Side-chain changes in a minibinder for the Arp2/3 complex 41 kDa subunit

The target was the Arp2/3 complex 41 kDa subunit from Rhabditida, possibly a single domain of it: MVQASVSPPVPHWELGIGSIACHAWNKDRTQIAVSPSNNEIHIFEKSGDCWRSIHILTEHDLLITGIDWAPDTNRIVSCSHDKNAFVWTFDPKQGQWKPELVWIRTKSGSNLCKVVTKRK

The starting minibinder had this sequence: SYEEKVKKAQEKAKKIVRAEFKKLTGSDDAEVLFDGPPLDPNEAFTVLVTSGNGPYIFEVPAELN

Here is the predicted structure of the unmutated complex.
Amino acid sequence: MVQASVSPPVPHWELGIGSIACHAWNKDRTQIAVSPSNNEIHIFEKSGDCWRSIHILTEHDLLITGIDWAPDTNRIVSCSHDKNAFVWTFDPKQGQWKPELVWIRTKSGSNLCKVVTKRK
Amino acid sequence: SYEEKVKKAQEKAKKIVRAEFKKLTGSDDAEVLFDGPPLDPNEAFTVLVTSGNGPYIFEVPAELN
Repeated sequence: MVQASVSPPVPHWELGIGSIACHAWNKDRTQIAVSPSNNEIHIFEKSGDCWRSIHILTEHDLLITGIDWAPDTNRIVSCSHDKNAFVWTFDPKQGQWKPELVWIRTKSGSNLCKVVTKRK
Repeated sequence: SYEEKVKKAQEKAKKIVRAEFKKLTGSDDAEVLFDGPPLDPNEAFTVLVTSGNGPYIFEVPAELN
């Protein structure tokens, strides 16, 4: 009885990009930003019964250390070992995410994204 | 309280996801991440598992009352 309590098959998807270092969901959880332990940010979107990579954000030079997605402004903040942070705004005319460089000096660089998200 | 209901539902969902992950991969080592309550109380949790060759996304009914 106890071992048979597992529910019927649960909908699931494998994104197929290997291990990730960080992630962030958009407000309605229809898109997710993930970084596969490199300098890229992949945006996946649920379309029908699948998740597809629809954008790859490539402005950073080194490992992405943090991603946050601001629900009210729909902006993405990314931070990297390259000591840069970017705020990304989606341009619906071009269908692209546009980066704006943000530099914030802190002694605790590992949490830079959360600090930048609060300001933005 | 609503927060207690969500926490209990998350624990139930986590058990379901870990069991399904074991069926898919053979591994008990699932790191299960929630990003808050479901957007609608009658909707599913959208759950990320970062372990394995992942990541995996799961949708599990929240069953909040």

All structures and binding outcomes here were computed, not measured at the bench.

The first step changed the binder's leucine 24 to glutamine, which was predicted to leave binding untouched. Leu24, in the first helix, lay against the target's His12, and the polar glutamine did the same. This contact apparently did not require a purely hydrophobic side chain. The starting design remained the current lead.

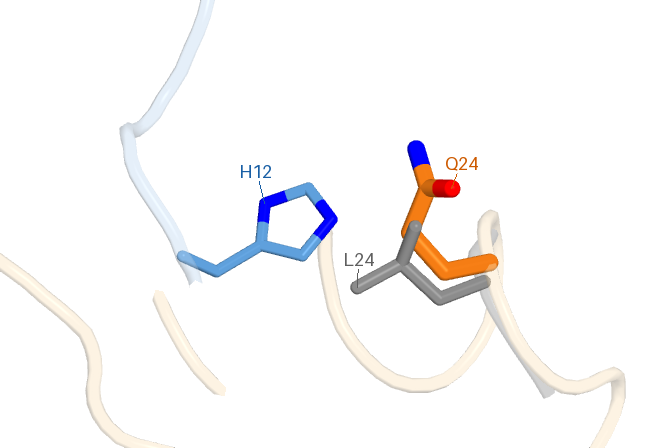
Leucine 24 to glutamine beside His12, with the old side chain in gray, the new one in orange and target residues in blue. These views use one predicted model apiece and draw its polar contacts as dashes; some don't hold up in repeat predictions, and the text doesn't count them.

After leucine 24 was changed to isoleucine and alanine 44 to proline, the binder was predicted to bind tighter. Ile24 kept the contact with the target's His12, while loop position 44 made no steady target contact before or after. Proline may have stiffened the loop, or isoleucine may have fitted better, but the contacts did not explain the gain and neither change could be credited alone. Both were carried forward in the current lead.

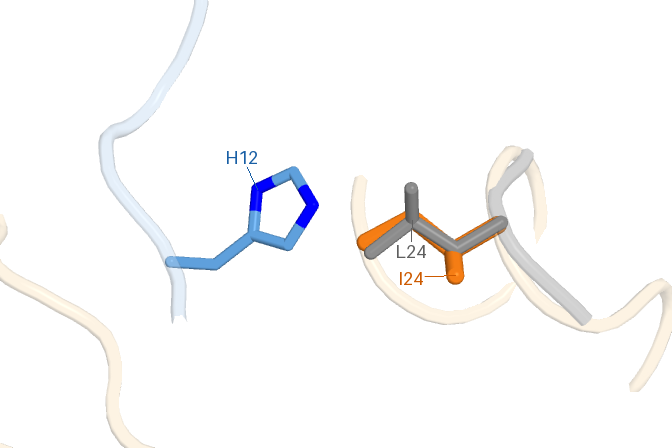
Leucine 24 to isoleucine, with the target's His12.

The predicted effect of changing proline 37 to phenylalanine was neither stronger nor weaker binding. This loop proline only grazed the target's Arg29, and the larger ring found no steady partner. Proline stayed.

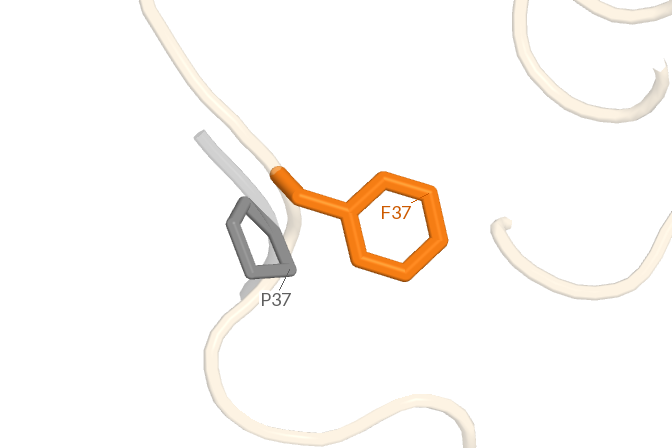
Proline 37 to phenylalanine, with no target residue close enough to be drawn.

Changing glutamate 20 to arginine was expected to make little difference to binding. Both side chains reached from the first helix to the target's Val10, and the binder's Ile16 now touched that valine too. Since reversing the charge mattered so little, the contact probably relied on the carbon stem that both residues have. The change was not kept.

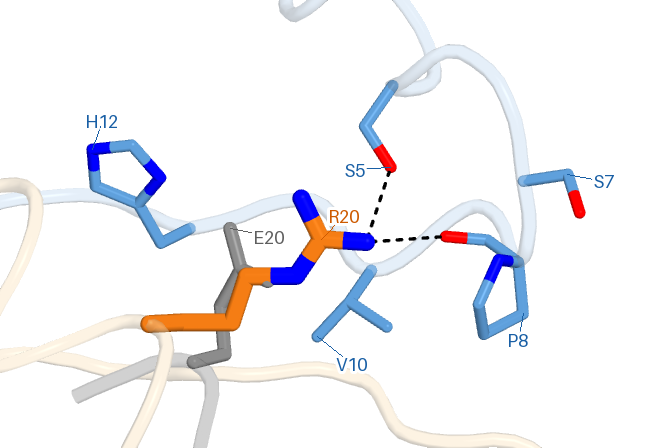
Glutamate 20 to arginine, near the target's Ser5, Ser7, Pro8, Val10 and His12.

With aspartate 35 changed to asparagine and leucine 48 to phenylalanine, the binder was expected to bind far more loosely. Asp35, in a loop, had hydrogen bonded to the target's His23 and Trp25, and asparagine lost those bonds. Leu48, in the second strand, had rested on the target's His23 and Ile32, and phenylalanine also reached Ile20, Trp25 and Val34. Lost polar bonds or crowding by the ring could have been responsible, and touching more of the target was no guarantee of a better fit. Both changes were dropped.

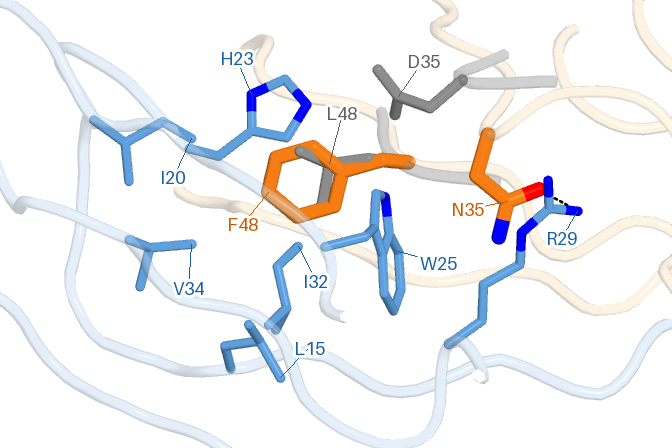
Leucine 48 to phenylalanine and aspartate 35 to asparagine, among target residues including Ile20, His23, Trp25, Arg29 and Ile32.

The computed effect of changing isoleucine 57 to tryptophan was much weaker binding. Ile57, in the third strand, formed a backbone hydrogen bond with the target's Trp13 and nestled among Trp13, Leu15, Trp25 and Trp51. With tryptophan, the binder could not be placed reliably on the target. The hydrophobic pocket probably had no room for so large a ring, and isoleucine was retained.

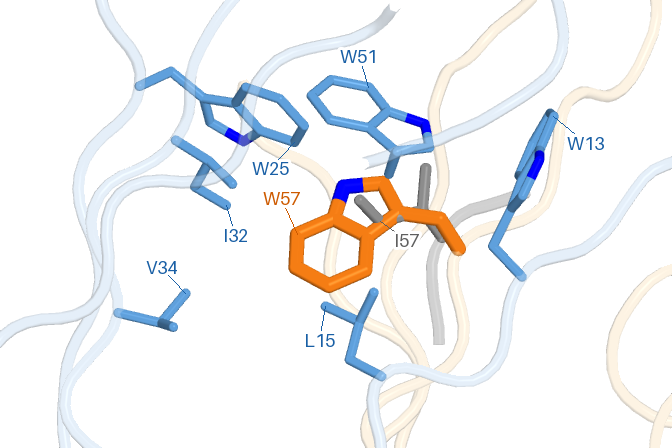
Isoleucine 57 to tryptophan, among the target's Trp13, Leu15, Trp25, Ile32, Val34 and Trp51.

If proline 37 were changed to glutamate and isoleucine 57 to threonine, binding would be expected to be severely compromised. The model gave no trustworthy bound arrangement. Threonine branches like isoleucine but is smaller and carries a hydroxyl, a plausible mismatch for the target's tryptophan-lined pocket. Glutamate, replacing a proline that only brushed the target's Arg29, may also have contributed. Neither was kept.

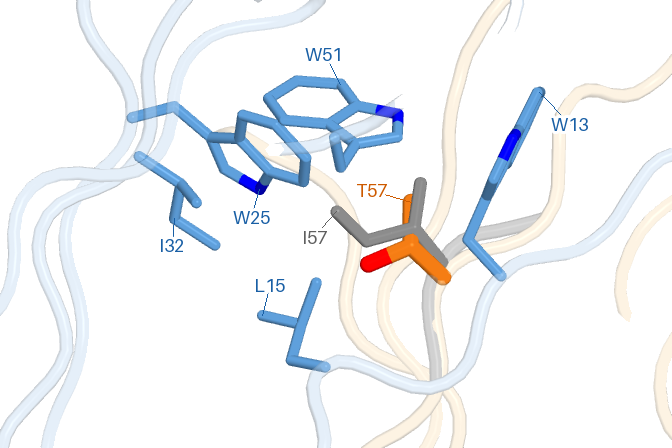
Isoleucine 57 to threonine, with the variant laid onto the earlier design's pose, near the target's Trp13, Leu15, Trp25, Ile32 and Trp51.

After isoleucine 57 was changed to methionine, the binder was predicted to bind more loosely. Methionine preserved the backbone bond to the target's Trp13 and the contacts with Leu15, Trp25 and Trp51, but no longer packed against Trp13. The binder's Asp35 also lost its hold on the target's Trp25. The pocket seemed to favor isoleucine's compact, branched shape as well as its hydrophobicity, and the current lead stood.

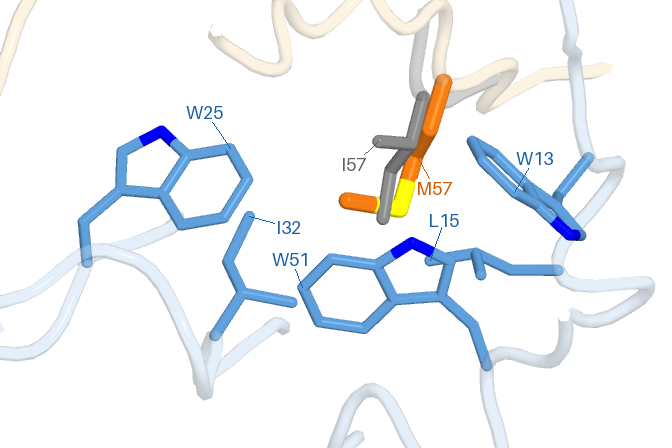
Isoleucine 57 to methionine, with the target's Trp13, Leu15, Trp25, Ile32 and Trp51.

The predicted effect of changing glutamate 59 to alanine was stronger binding. Alanine gave up a salt bridge with the target's Lys46, yet kept this third-strand position's backbone bond to Pro11 and its packing on Trp13. Elsewhere, the binder's Pro37 and Leu39 settled against the target's loop at Lys27 and Arg29, while Asp35 let go of Trp25. Salt bridges can be worth little once the cost of shedding water is paid, and a small nonpolar group may have suited the tryptophan better. Ala59 joined the current lead.

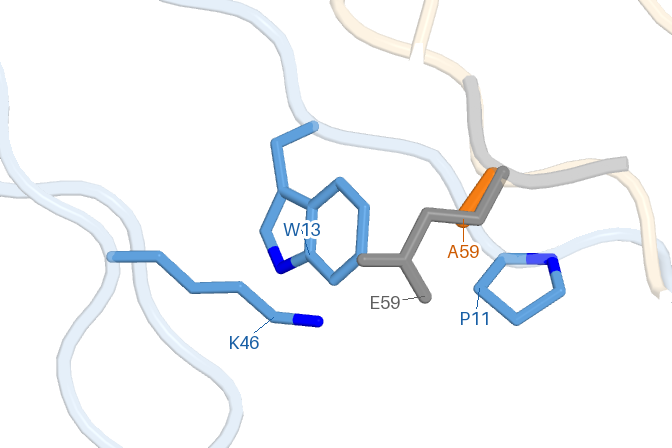
Glutamate 59 to alanine, with the target's Pro11, Trp13 and Lys46.

Changing leucine 39 to isoleucine and leucine 48 to lysine was expected to impair binding badly. Leu39 had touched the target's Arg29 from a loop, and Leu48 had covered His23, Trp25 and Ile32. No dependable complex emerged for the variant. Placing a charge on that largely nonpolar patch was the more obvious suspect, although the changes were not tested separately. Both leucines stayed.

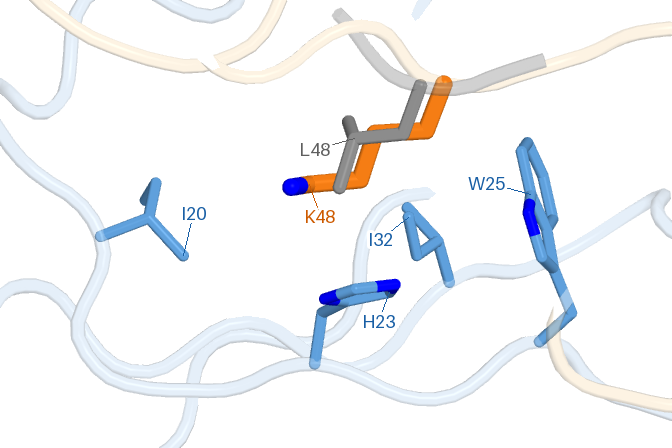
Leucine 48 to lysine, with the target's Ile20, His23, Trp25 and Ile32.

Once threonine 50 was changed to serine, the binder was predicted to bind much more loosely. Thr50, in the second strand, made only glancing contact with the target's Ile20, and serine was similarly marginal beside Ser19 and Ile20. These contacts hardly explained so large a loss. Threonine generally favors strands and may have supported the binder's shape, since the binder's Pro37, Leu39 and Thr46 all lost contacts with the target's loop at Lys27 and Arg29. Threonine was kept.

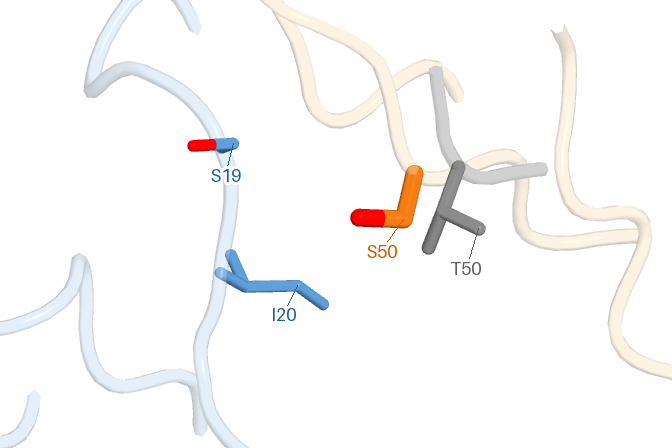
Threonine 50 to serine, beside the target's Ser19 and Ile20.

The modelled effect of changing alanine 59 to serine was weaker binding. Serine kept the backbone bond to the target's Pro11 and the contact with Trp13, but the binder's Pro37 and Leu39 slipped away from the target's Lys27 and Arg29. Alanine had now outdone both glutamate and serine, suggesting that a nonpolar side chain suited this spot. It remained in the current lead.

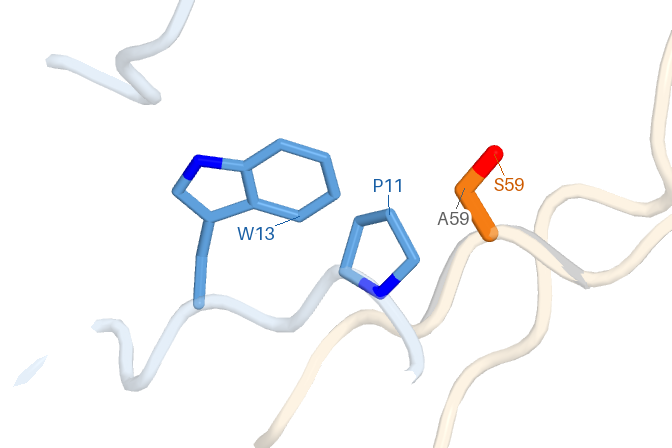
Alanine 59 to serine, with the target's Pro11 and Trp13.

If proline 37 were changed to lysine, binding would be expected to suffer greatly. In the current lead, Pro37 leaned on the target's Lys27 and made a backbone hydrogen bond to Arg29. Lysine lost both and brought its positive charge close to Arg29. Repulsion was a reasonable explanation, given that uncharged phenylalanine had been tolerated here in an earlier lead. The change was discarded.

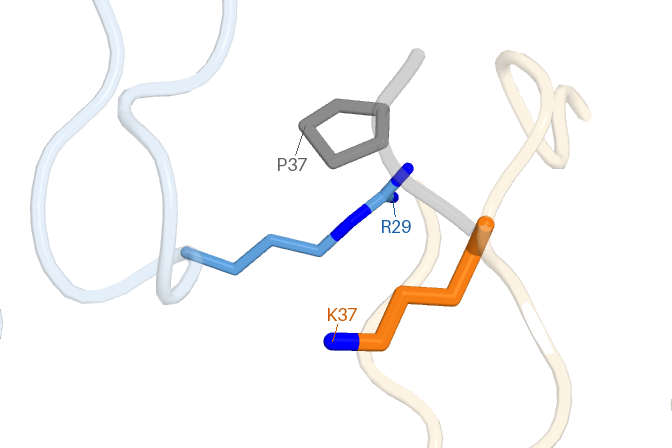
Proline 37 to lysine beside the target's Arg29, with the old binder laid onto the new pose.

After proline 37 was changed to glutamine and threonine 46 to alanine, the binder was predicted to bind far more loosely. Gln37 traded proline's contacts for hydrogen bonds to the backbone of the target's Trp25 and Asn26 and packing on Pro71. Ala46, in the second strand, still touched the target's Trp25 and kept its backbone bond to Arg29, but no longer packed on that arginine. The binder's Asp35 also lost its bonds to the target's His23 and Arg29. Either change could have disturbed the loop, and neither was carried forward.

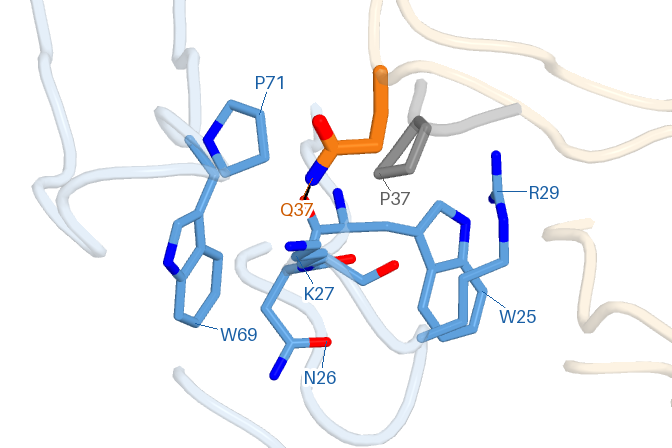
Proline 37 to glutamine, near the target's Trp25, Asn26, Lys27, Arg29, Trp69 and Pro71.

The computed effect of changing aspartate 35 to leucine was much weaker binding. Leucine kept the backbone bond to the target's Arg29 and packed on Trp25 and Arg29, but could not hydrogen bond to His23. The earlier asparagine variant had also lost that bond, suggesting that the carboxylate offered something extra packing could not replace. Asp35 stayed.

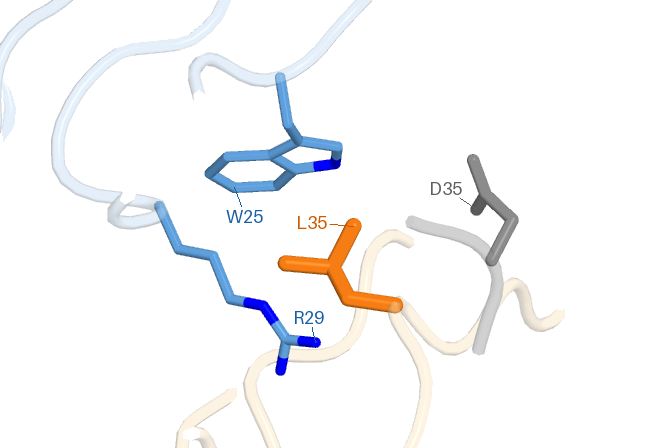
Aspartate 35 to leucine near the target's Trp25 and Arg29, with the old binder laid onto the new pose.

Changing tyrosine 56 to phenylalanine was predicted to leave binding about the same. Both rings lay along the target's His12, Trp13 and Glu14 from the third strand, so the hydroxyl appeared dispensable. The current lead kept its tyrosine.

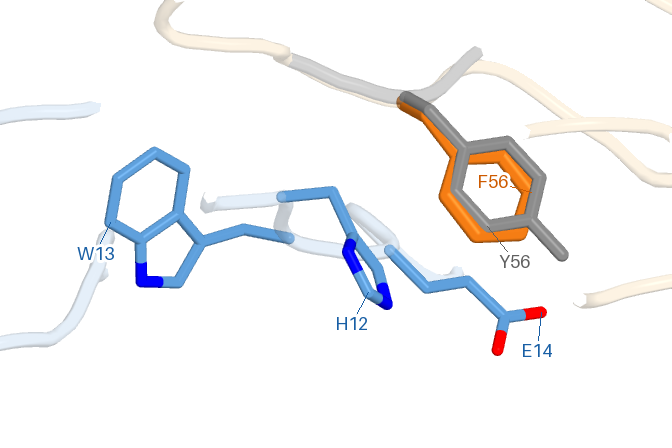
Tyrosine 56 to phenylalanine, with the target's His12, Trp13 and Glu14.

With proline 37 changed to glutamine and isoleucine 57 to serine, the binder was expected to bind far more loosely. No credible bound structure was obtained. Serine would leave the pocket between the target's Trp13, Leu15, Trp25 and Trp51 largely empty, while glutamine removed the proline resting on Lys27. Their separate effects were unknown, and both were dropped.

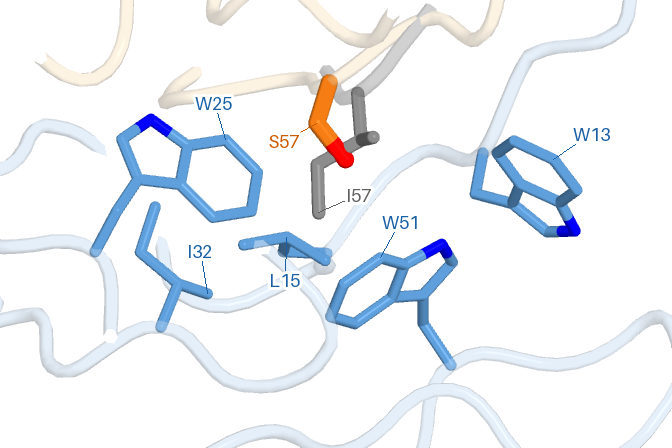
Isoleucine 57 to serine, with the variant laid onto the earlier design's pose, near the target's Trp13, Leu15, Trp25, Ile32 and Trp51.

The best design overall combined leucine 24 to isoleucine, alanine 44 to proline and glutamate 59 to alanine. It was predicted to bind far better than the starting design, with a confidently modelled interface. Its sequence was: SYEEKVKKAQEKAKKIVRAEFKKITGSDDAEVLFDGPPLDPNEPFTVLVTSGNGPYIFAVPAELN

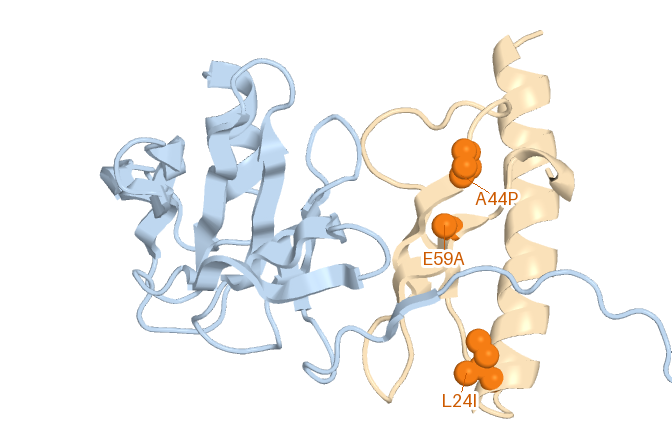
The whole final complex, with the target in pale blue, the binder in pale orange and side chains that differ from the start as orange spheres.

For this target, the predictions favored a binder whose Pro55, Ile57 and Ala59 paired backbone to backbone with the target's Leu15, Trp13 and Pro11. Position 57 called for a medium-sized, branched hydrophobic side chain in the tryptophan-lined pocket, and position 59 for a small nonpolar one, even at the cost of a salt bridge. Either tyrosine or phenylalanine served at 56. In the second strand, the predictions favored threonine at 50 and, on the evidence of paired changes only, leucine at 48 and threonine at 46. The binder's loop did best with aspartate at 35 for the target's His23 and proline at 37 against Lys27 and Arg29. Helix positions 20 and 24 were more forgiving, and Ile24 and Pro44 were favored as a pair.

The predictions argued against a bulky or flexible side chain at 57, a positive charge near the target's Arg29, leucine in place of Asp35, and serine at 50 or 59. Less certainly, they also disfavored small polar residues at 57 and a ring or a charge at 48.